# An antibody Fv against a dynein gamma chain protein

The target is a bacterial protein annotated as a dynein gamma chain, possibly a single domain of it.

Target sequence: MCTNGINTGQFEQMIDQIDDHIKLERRWAHTLAHNASDAGFETVGEKLHQVQALLDEVRATLDDAKDALEDDAQNASGVTVSLV

The site is largely helical and rich in acidic side chains. It spans the N-terminal region and a stretch from Asp56 into the C-terminal loop.

Starting Fv: VH: DVQLQESGPSLVKPSQTLSLTCSVTGDSISVRSWSWIRKFPGNRLEYMGYVRTSGFTKYNPSLKSRISITRDTSKNQYYLDLNSVTTEDTATYYCANKRLTYWGQGTLVTVSA VL: DIVLTQSPATLSVTPGNSVSLSCRASQSVDGYLHWYQQKSHESPRLLIKYANLLHSGIPSRFRGRGRGTRFRLSINSVETEDFGMYFCQQTYQKPPTFGGGTKLEIK

Predicted complex (target, then binder):
């Protein structure tokens, strides 16, 4: 099986698509947290900042998955990863 | 929408520490891995090292005893320190993400007495 | 370290003609070879990942091929904005290393 990186690149593109959506949700959570705090909704603002932090953890994990792609592809030695 | 900008001195004396800052906008530095690359006169490029989302660093062995890459997530900045520079460290320095899809504009640093 | 040798060092071409740039690795890098363009006074930009995968936003006149130790970047019908430096990079073995570059200039 050819391992010139085509499957690795396609996986990277799919992970990037997930990350793009999470970045949008993170931005919305951030904006809403500030709006809640400005309106005096302190507990809502706190929970939305917690959501924001969780979304940052998701994004860091997606980045770690991208970092692993080349090493995993080399270790799998000729295995093609099918993308949906 | 991710943008990177290098800043720091353009002239450094031999034996001093070269210190550069990369300011990042459009993304939080905590969610990506970040690197430093330099280009010498004569167009030779060198991958200097990176810092991961966890804070783990990895450095080019040619620089291991002299290089440090650090971050300040509250300022959304990461840094290069290169100790004990010589004139051979004269280069254009770029910050970039680890996978090199986003690059800063580059800053020329000259090491000269 | 894996040494990447790019040839020719300088390639002069009339716009509209096609060119091919060579990158040779000192040992196999499988398909983990990437191509960058750097125009005067600009940062490098990624053209091709993994030998032949065109990066988002790069014109289809750029084409990469190769595996193992020999790689080529082709540019069909060179345009005036294509002049500049071209670098290959391997990520198969740490540390990642770059080729010395090919300067593409107007004839």
């Amino acid at each position: 099986m050819c391992t010139n990186g085509i499957n690795t690149g396609q996986f990277e593109q799919m992970i990037d698509q997930i990350d793009d959506h999470i970045k949008l949700e993170r931005r919305w959570a951030h904006t809403l947290a500030h709006n809640a705090s400005d309106a005096g909704f302190e507990t809502v603002g706190e929970k939305l900042h917690q959501v924001q932090a969780l979304l940052d953890e998701v994004r860091a994990t997606l980045d770690d998955a991208k970092d692993a792609l080349e090493d995993d592809a080399q270790n799998a030695s000729g295995v093609t990863v099918s993308l949906v | 929408d991710v943008q990177l900008q290098e800043s720091g001195p353009s002239l450094v004396k031999p034996s001093q520490t070269l210190s550069l800052t990369c300011s990042v906008t459009g993304d939080s530095i905590s969610v990506r891995s970040w690197s430093w690359i330099r280009k010498f006169p004569g167009n030779r490029l060198e991958y200097m090292g990176y810092v991961r989302t966890s804070g783990f660093t990895k450095y080019n062995p040619s620089l291991k005893s002299r290089i440090s890459i650090t971050r300040d997530t509250s300022k959304n900045q990461y840094y290069l320190d290169l100790n004990s520079v010589t004139t051979e460290d004269t280069a254009t320095y770029y910050c970039a993400n680890k996978r090199l899809t986003y690059w800063g504009q580059g800053t020329l640093v000259t090491v000269s007495a | 370290d894996i040494v990447l040798t790019q040839s020719p060092a300088t390639l002069s071409v009339t716009p509209g003609n096609s060119v091919s740039l060579s990158c040779r690795a000192s040992q196999s890098v499988d398909g983990y070879l990437h191509w960058y363009q750097q125009k005067s006074h600009e940062s490098p930009r990624l053209l091709i990942k993994y030998a032949n995968l065109l990066h988002s936003g790069i014109p289809s006149r750029f084409r990469g091929r190769g595996r193992g130790t020999r790689f080529r970047l082709s540019i069909n019908s060179v345009e005036t904005e294509d002049f500049g430096m071209y670098f290959c990079q391997q990520t198969y073995q740490k540390p990642p290393t770059f080729g010395g570059g090919t300067k593409l200039e107007i004839k």

All structures and outcomes here come from prediction, and none from experiment. Numbering is sequential along each chain, not by an antibody scheme. Each mutant is made from, and compared with, the best design so far, called the reference.

## The light-chain loops and CDR-H3

Q: Does light-chain G31I tend to improve or spoil predicted binding?

A: It tends to spoil it, badly. Gly31 only grazes target Gly5, and with isoleucine no reliable pose emerges. A branched side chain may not fit in this arrangement.

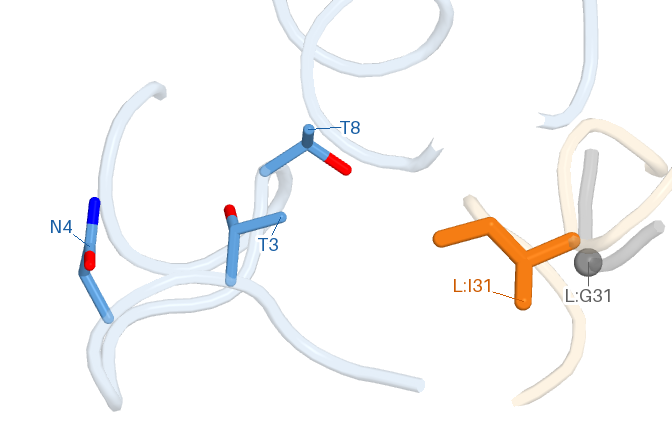
Light-chain G31I near target Thr3, Asn4 and Thr8, with the old side chain gray, the new one orange and target residues blue. Dashes in these pictures mark polar contacts in a single prediction; the text goes by what most predictions agree on, which may be fewer bonds.

Q: Is predicted binding preserved, improved or reduced following heavy-chain T101A?

A: Preserved. Neither residue keeps steady contact with the target. The pose shifts and light-chain Lys49 gains a salt bridge to target Glu12, without clear benefit, so the reference stays.

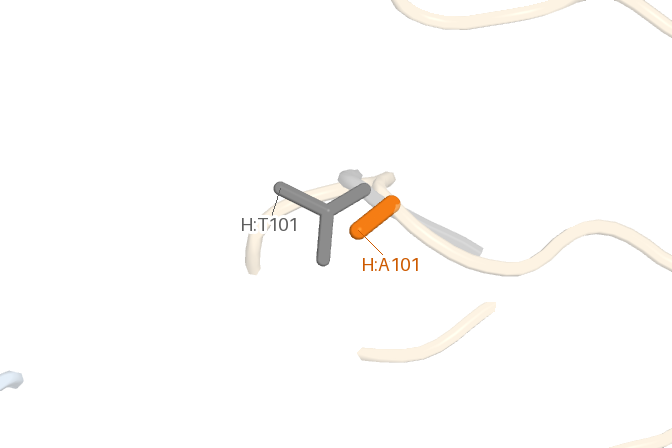
Heavy-chain T101A, with no target residue close enough to draw.

Q: True or false: light-chain Y50E with L53H changes predicted binding very little.

A: False; it deteriorates. Tyr50 lies against target Gly5, Thr8, Gly9 and Glu70 and hydrogen-bonds to Glu12 and Glu70, while Leu53 rests on Gly9. The mutant has no dependable pose. Glutamate would plausibly repel those acids, but neither edit is tested alone.

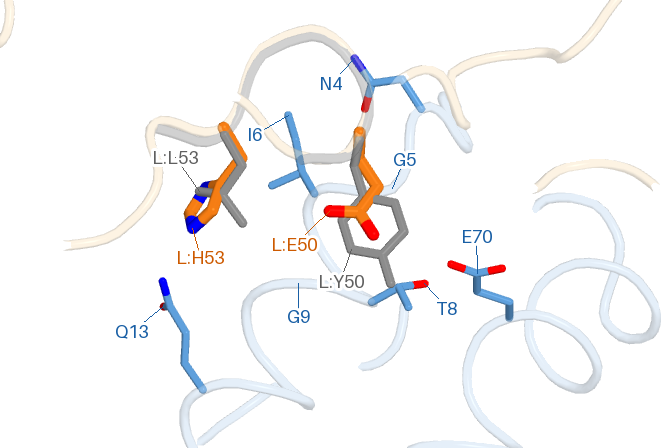
Light-chain Y50E and L53H laid onto the reference pose, near target Thr8, Gly9, Gln13 and Glu70.

Q: Does light-chain L53T with Y92V tend to improve or spoil predicted binding?

A: It tends to improve it, and this mutant becomes the reference. Thr53 still rests on target Gly9. Val92 gives up tyrosine's packing and backbone hydrogen bond with target Gln74, merely brushing Glu70, Gln74 and Val79.

The pose shifts: heavy-chain Asp27 pairs with target Lys23, and light-chain Tyr32 reaches target Met1 and the Gln74 backbone. Smaller side chains may let the Fv settle better, though the credit cannot be divided.

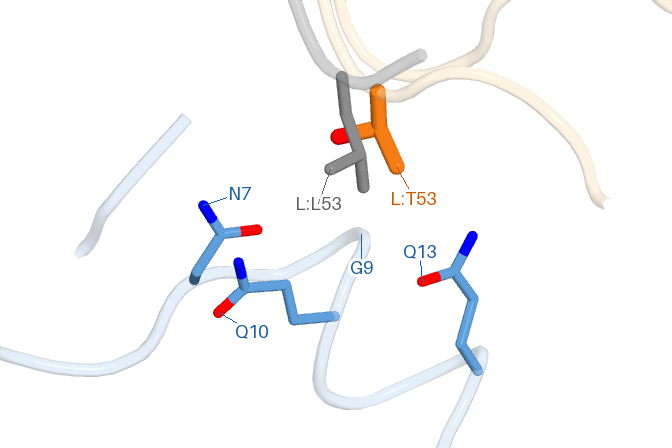
Light-chain L53T near target Asn7, Gly9, Gln10 and Gln13.

## Heavy-chain CDR-H1 and CDR-H2

Q: Is predicted binding preserved, improved or reduced following heavy-chain V31N?

A: Greatly reduced. Like valine, asparagine sits against target Asp56 and Arg59, and it adds a hydrogen bond to Asp56. However, heavy-chain Asp27 loses its salt bridge to target Lys23. The new bond may not repay the cost of burying a polar amide.

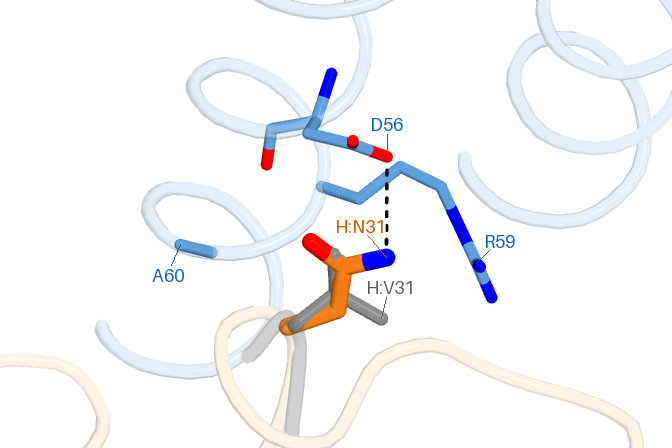
Heavy-chain V31N near target Asp56, Arg59 and Ala60.

Q: True or false: heavy-chain T53M changes predicted binding very little.

A: False; it deteriorates sharply. Thr53 fits against target Ala60 and Asp63 and hydrogen-bonds to Asp64. Methionine yields no reliable pose, probably because it is longer and lacks the hydroxyl.

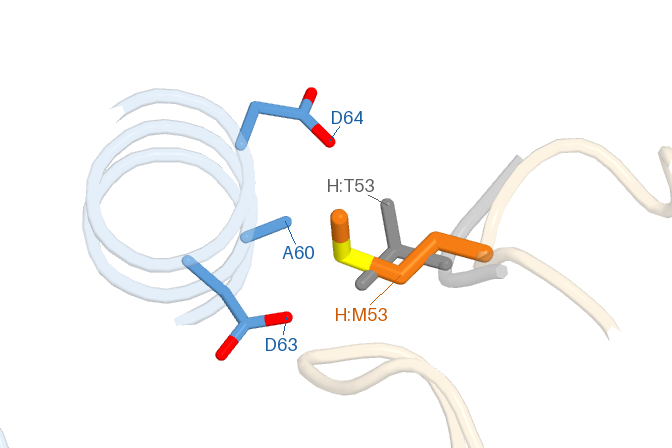
Heavy-chain T53M near target Ala60, Asp63 and Asp64.

Q: Does heavy-chain V31M tend to improve or spoil predicted binding?

A: It tends to spoil it, severely. Valine's fit against target Asp56 and Arg59 gives way to an uncertain pose. Together with the asparagine result, this suggests a spot suited to a compact nonpolar side chain.

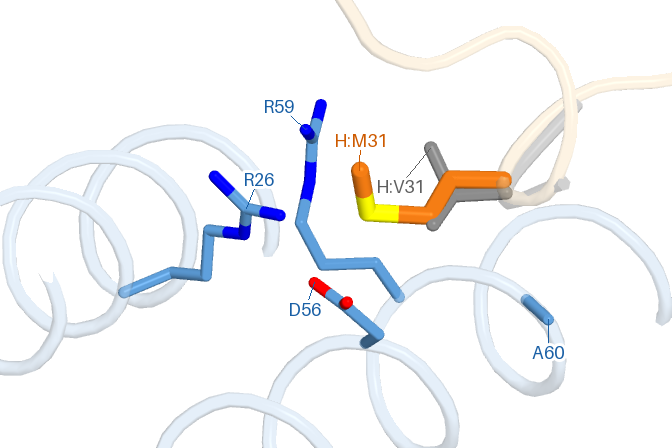
Heavy-chain V31M near target Arg26, Asp56, Arg59 and Ala60.

## CDR-L3, CDR-H3 and CDR-L1

Q: Is predicted binding preserved, improved or reduced following light-chain K94N?

A: Reduced. Lys94 forms a salt bridge with target Asp71, whereas the shorter, neutral asparagine only skims Val84. Heavy-chain Ser33 also loses its hydrogen bond to target Asp67. The missing charge pair is the likely cause.

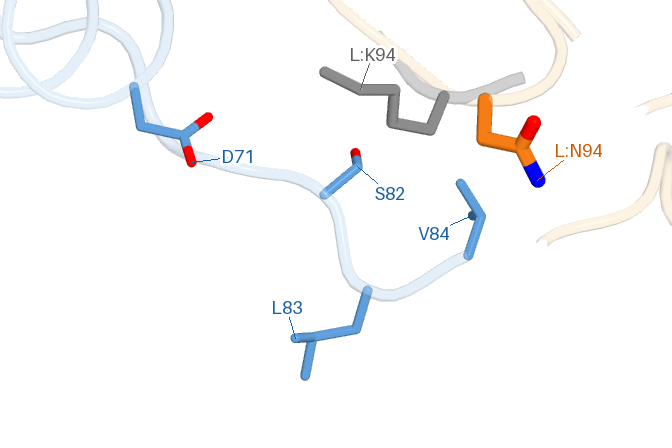
Light-chain K94N near target Asp71, Ser82, Leu83 and Val84.

Q: True or false: heavy-chain R99L with light-chain G31K changes predicted binding very little.

A: False; it deteriorates greatly, and no convincing pose remains. Arg99 forms salt bridges with target Asp63 and Asp67 and lies against Lys66 despite their like charge, while Gly31 hardly meets target Met1. Leucine cannot pair with acids, which may explain the loss, but the new lysine could contribute.

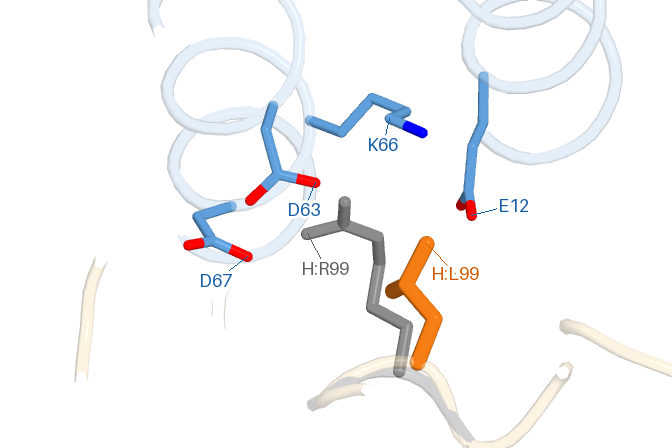
Heavy-chain R99L laid onto the reference pose, near target Glu12, Asp63, Lys66 and Asp67.

Q: On the present reference, does light-chain G31I tend to improve or spoil predicted binding?

A: It tends to improve it, and the edit is carried forward. Isoleucine makes a nonpolar contact with target Met1, which glycine only grazed. Light-chain Tyr32 and Tyr50 leave Met1 and gain target Ala73 and Glu12, respectively. Heavy-chain Arg99 gains a hydrogen bond to the target's Asp63 backbone, while heavy-chain Ser33 loses one to Asp67.

This same edit was predicted to harm the starting design. The pose shift accompanying L53T and Y92V presumably made room for it.

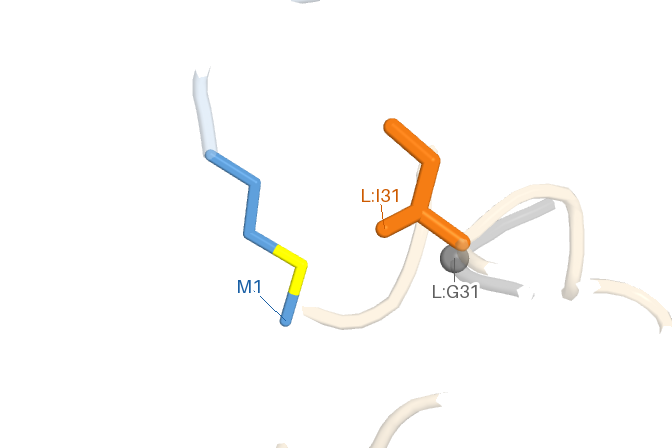
Light-chain G31I beside target Met1.

Q: Is predicted binding preserved, improved or reduced following light-chain Q93H with K94A?

A: Greatly reduced. His93 reaches target Val81, where glutamine had no steady contact, but Ala94 loses lysine's salt bridge to Asp71 and its packing on Val84. Light-chain Asp30 and Val92 also leave target Val79. Losing the lysine fits the K94N result, though histidine may share the blame.

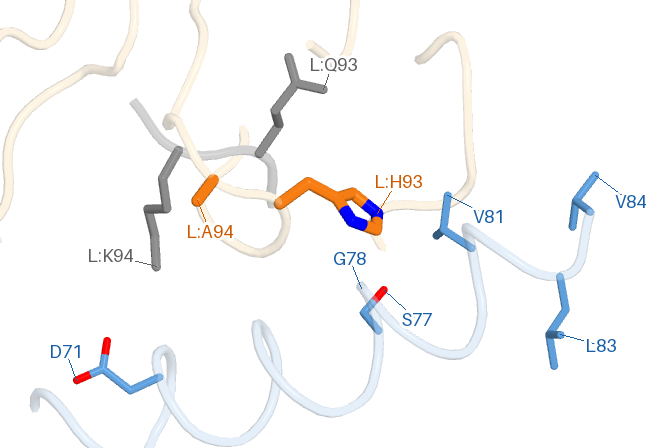
Light-chain K94A and Q93H near target Asp71, Val81, Leu83 and Val84.

## CDR-H1, CDR-L2 and CDR-H3

Q: True or false: heavy-chain S33G changes predicted binding very little.

A: True, and the reference stays. Glycine loses serine's side-chain hydrogen bond to target Asp63 but keeps the one made by its backbone. The hydroxyl appears dispensable.

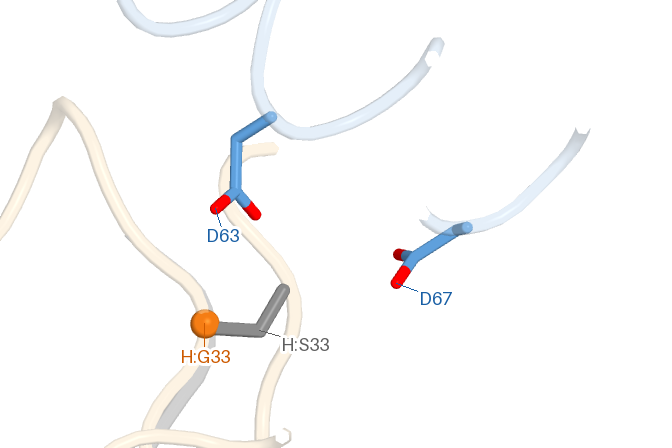
Heavy-chain S33G near target Asp63 and Asp67.

Q: Does light-chain T53V tend to improve or spoil predicted binding?

A: It tends to spoil it. Threonine rests on target Gly9, while valine only skims Gly9 and Gln13, and light-chain Ile31 and Tyr50 lose target Met1 and Glu12, respectively. The two side chains are similar in shape, so polarity may matter, although no threonine hydrogen bond to the target explains the difference.

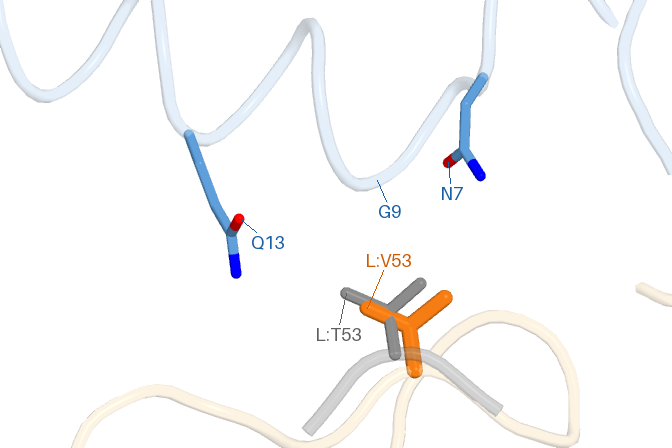
Light-chain T53V near target Asn7, Gly9 and Gln13.

Q: Is predicted binding preserved, improved or reduced following heavy-chain R99K?

A: Greatly reduced. Lysine lies against target Lys66 and hydrogen-bonds to its backbone, but loses arginine's salt bridges to Asp63 and Asp67. Distant contacts with target Lys23 and Met1 also disappear. Charge alone seems insufficient, and arginine's broad guanidinium group is probably what spans these acids.

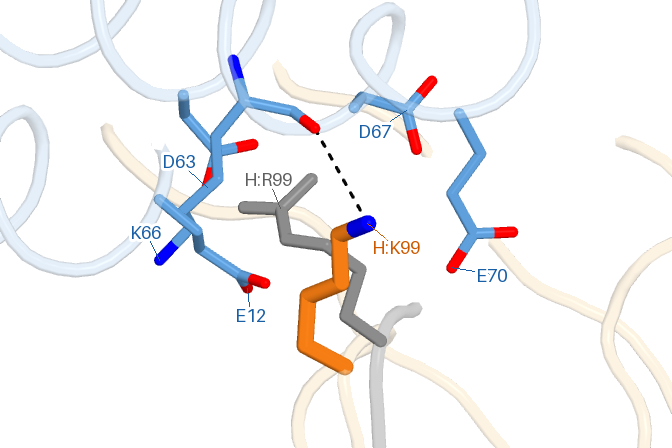
Heavy-chain R99K near target Glu12, Asp63, Lys66, Asp67 and Glu70.

## Light-chain CDR-L1 and CDR-L3

Q: True or false: light-chain D30Y changes predicted binding very little.

A: False; it deteriorates. Tyrosine keeps aspartate's contact with target Val79 and adds Ser77, but light-chain Tyr50, Thr53 and Leu54 lose contacts with target Glu12, Gly9 and Gln13, respectively. The bulky ring may lever CDR-L2 away from that helix.

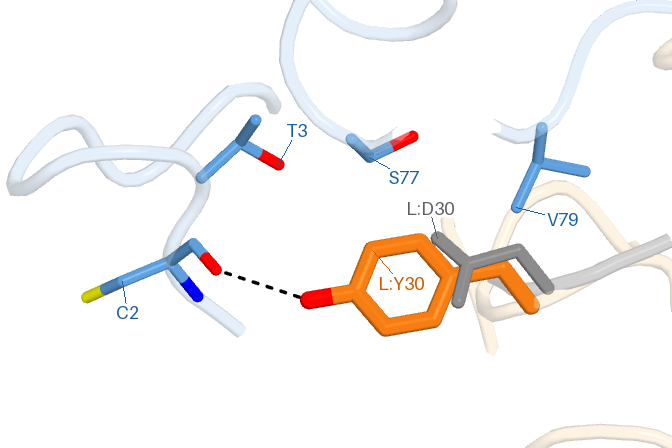
Light-chain D30Y near target Cys2, Thr3, Ser77 and Val79.

Q: Does light-chain Y32F tend to improve or spoil predicted binding?

A: It tends to improve it, giving a new reference. Phenylalanine loses the hydrogen bond to the target's Gln74 backbone, but stays against Glu70, Ala73 and Gln74 and also reaches Val79. Heavy-chain Arg99 gains a salt bridge, and light-chain Tyr50 a hydrogen bond, to target Glu70, although some heavy-chain hydrogen bonds are lost. Without its hydroxyl, the ring may sit better beside nonpolar Ala73 and Val79.

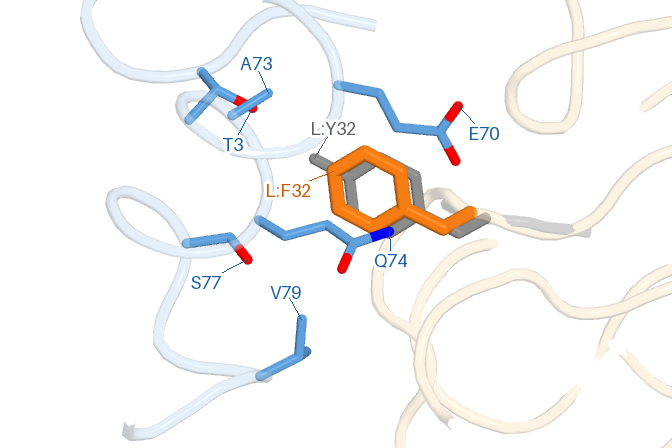
Light-chain Y32F near target Glu70, Ala73, Gln74 and Val79.

Q: Is predicted binding preserved, improved or reduced following light-chain F32Y with V92Y?

A: Greatly reduced. Tyr32 retains only target Gln74 from phenylalanine's patch. Tyr92 keeps valine's contact with Val79 and regains a backbone hydrogen bond to Gln74. Heavy-chain Arg99 trades target Glu70 for Asp63, and heavy-chain Asp27 loses target Lys23. The restored tyrosines may crowd this corner, though this mutant cannot separate their effects.

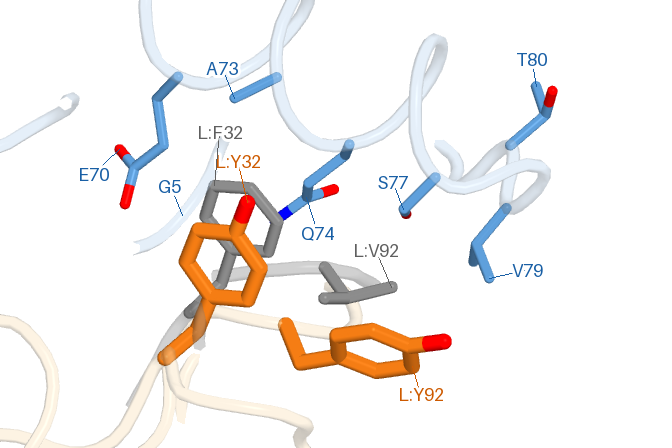
Light-chain F32Y and V92Y near target Glu70, Ala73, Gln74 and Val79.

## The whole interface

The best design carries light-chain G31I, Y32F, L53T and Y92V, with the heavy chain unchanged. It is predicted to bind far better than the starting Fv, with a confidently modelled interface.

Final Fv: VH: DVQLQESGPSLVKPSQTLSLTCSVTGDSISVRSWSWIRKFPGNRLEYMGYVRTSGFTKYNPSLKSRISITRDTSKNQYYLDLNSVTTEDTATYYCANKRLTYWGQGTLVTVSA VL: DIVLTQSPATLSVTPGNSVSLSCRASQSVDIFLHWYQQKSHESPRLLIKYANTLHSGIPSRFRGRGRGTRFRLSINSVETEDFGMYFCQQTVQKPPTFGGGTKLEIK

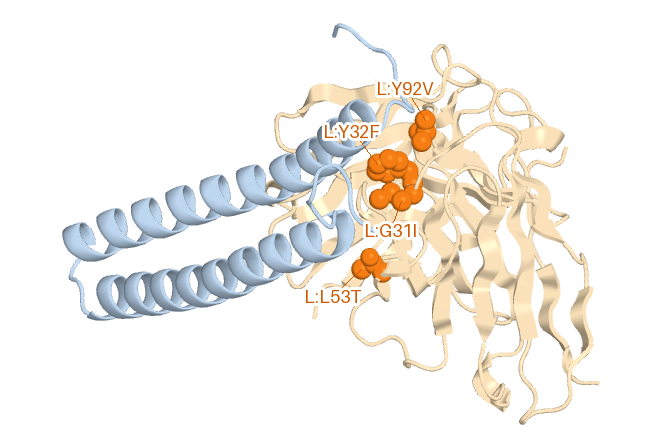
The final complex, with the target pale blue, the binder pale orange and side chains that differ from the start as orange spheres.

The predictions favor basic side chains facing the target's acids, especially heavy-chain Arg99 at Glu12, Asp67 and Glu70. Light-chain Lys94 is also worth keeping, although its Asp71 salt bridge is not evident in the final model. Heavy-chain Asp27, Arg52 and Lys98 make further salt bridges, but their importance is untested.

Against the helices, the predictions favor compact residues: heavy-chain Val31 at target Asp56 and Arg59, heavy-chain Thr53 at Ala60 and Asp64, and light-chain Thr53 at Gly9. Light-chain Tyr50 supplies a ring and a hydroxyl for target Glu12 and Glu70. Nonpolar light-chain Phe32 and Val92 suit the patch around target Val79, and light-chain Ile31 suits target Met1 once the pose allows it.

They disfavor replacing heavy-chain Arg99, even with lysine, putting methionine at heavy-chain 31 or 53, and adding bulk at light-chain 30. They also disfavor trading a close nonpolar fit for an extra hydrogen bond.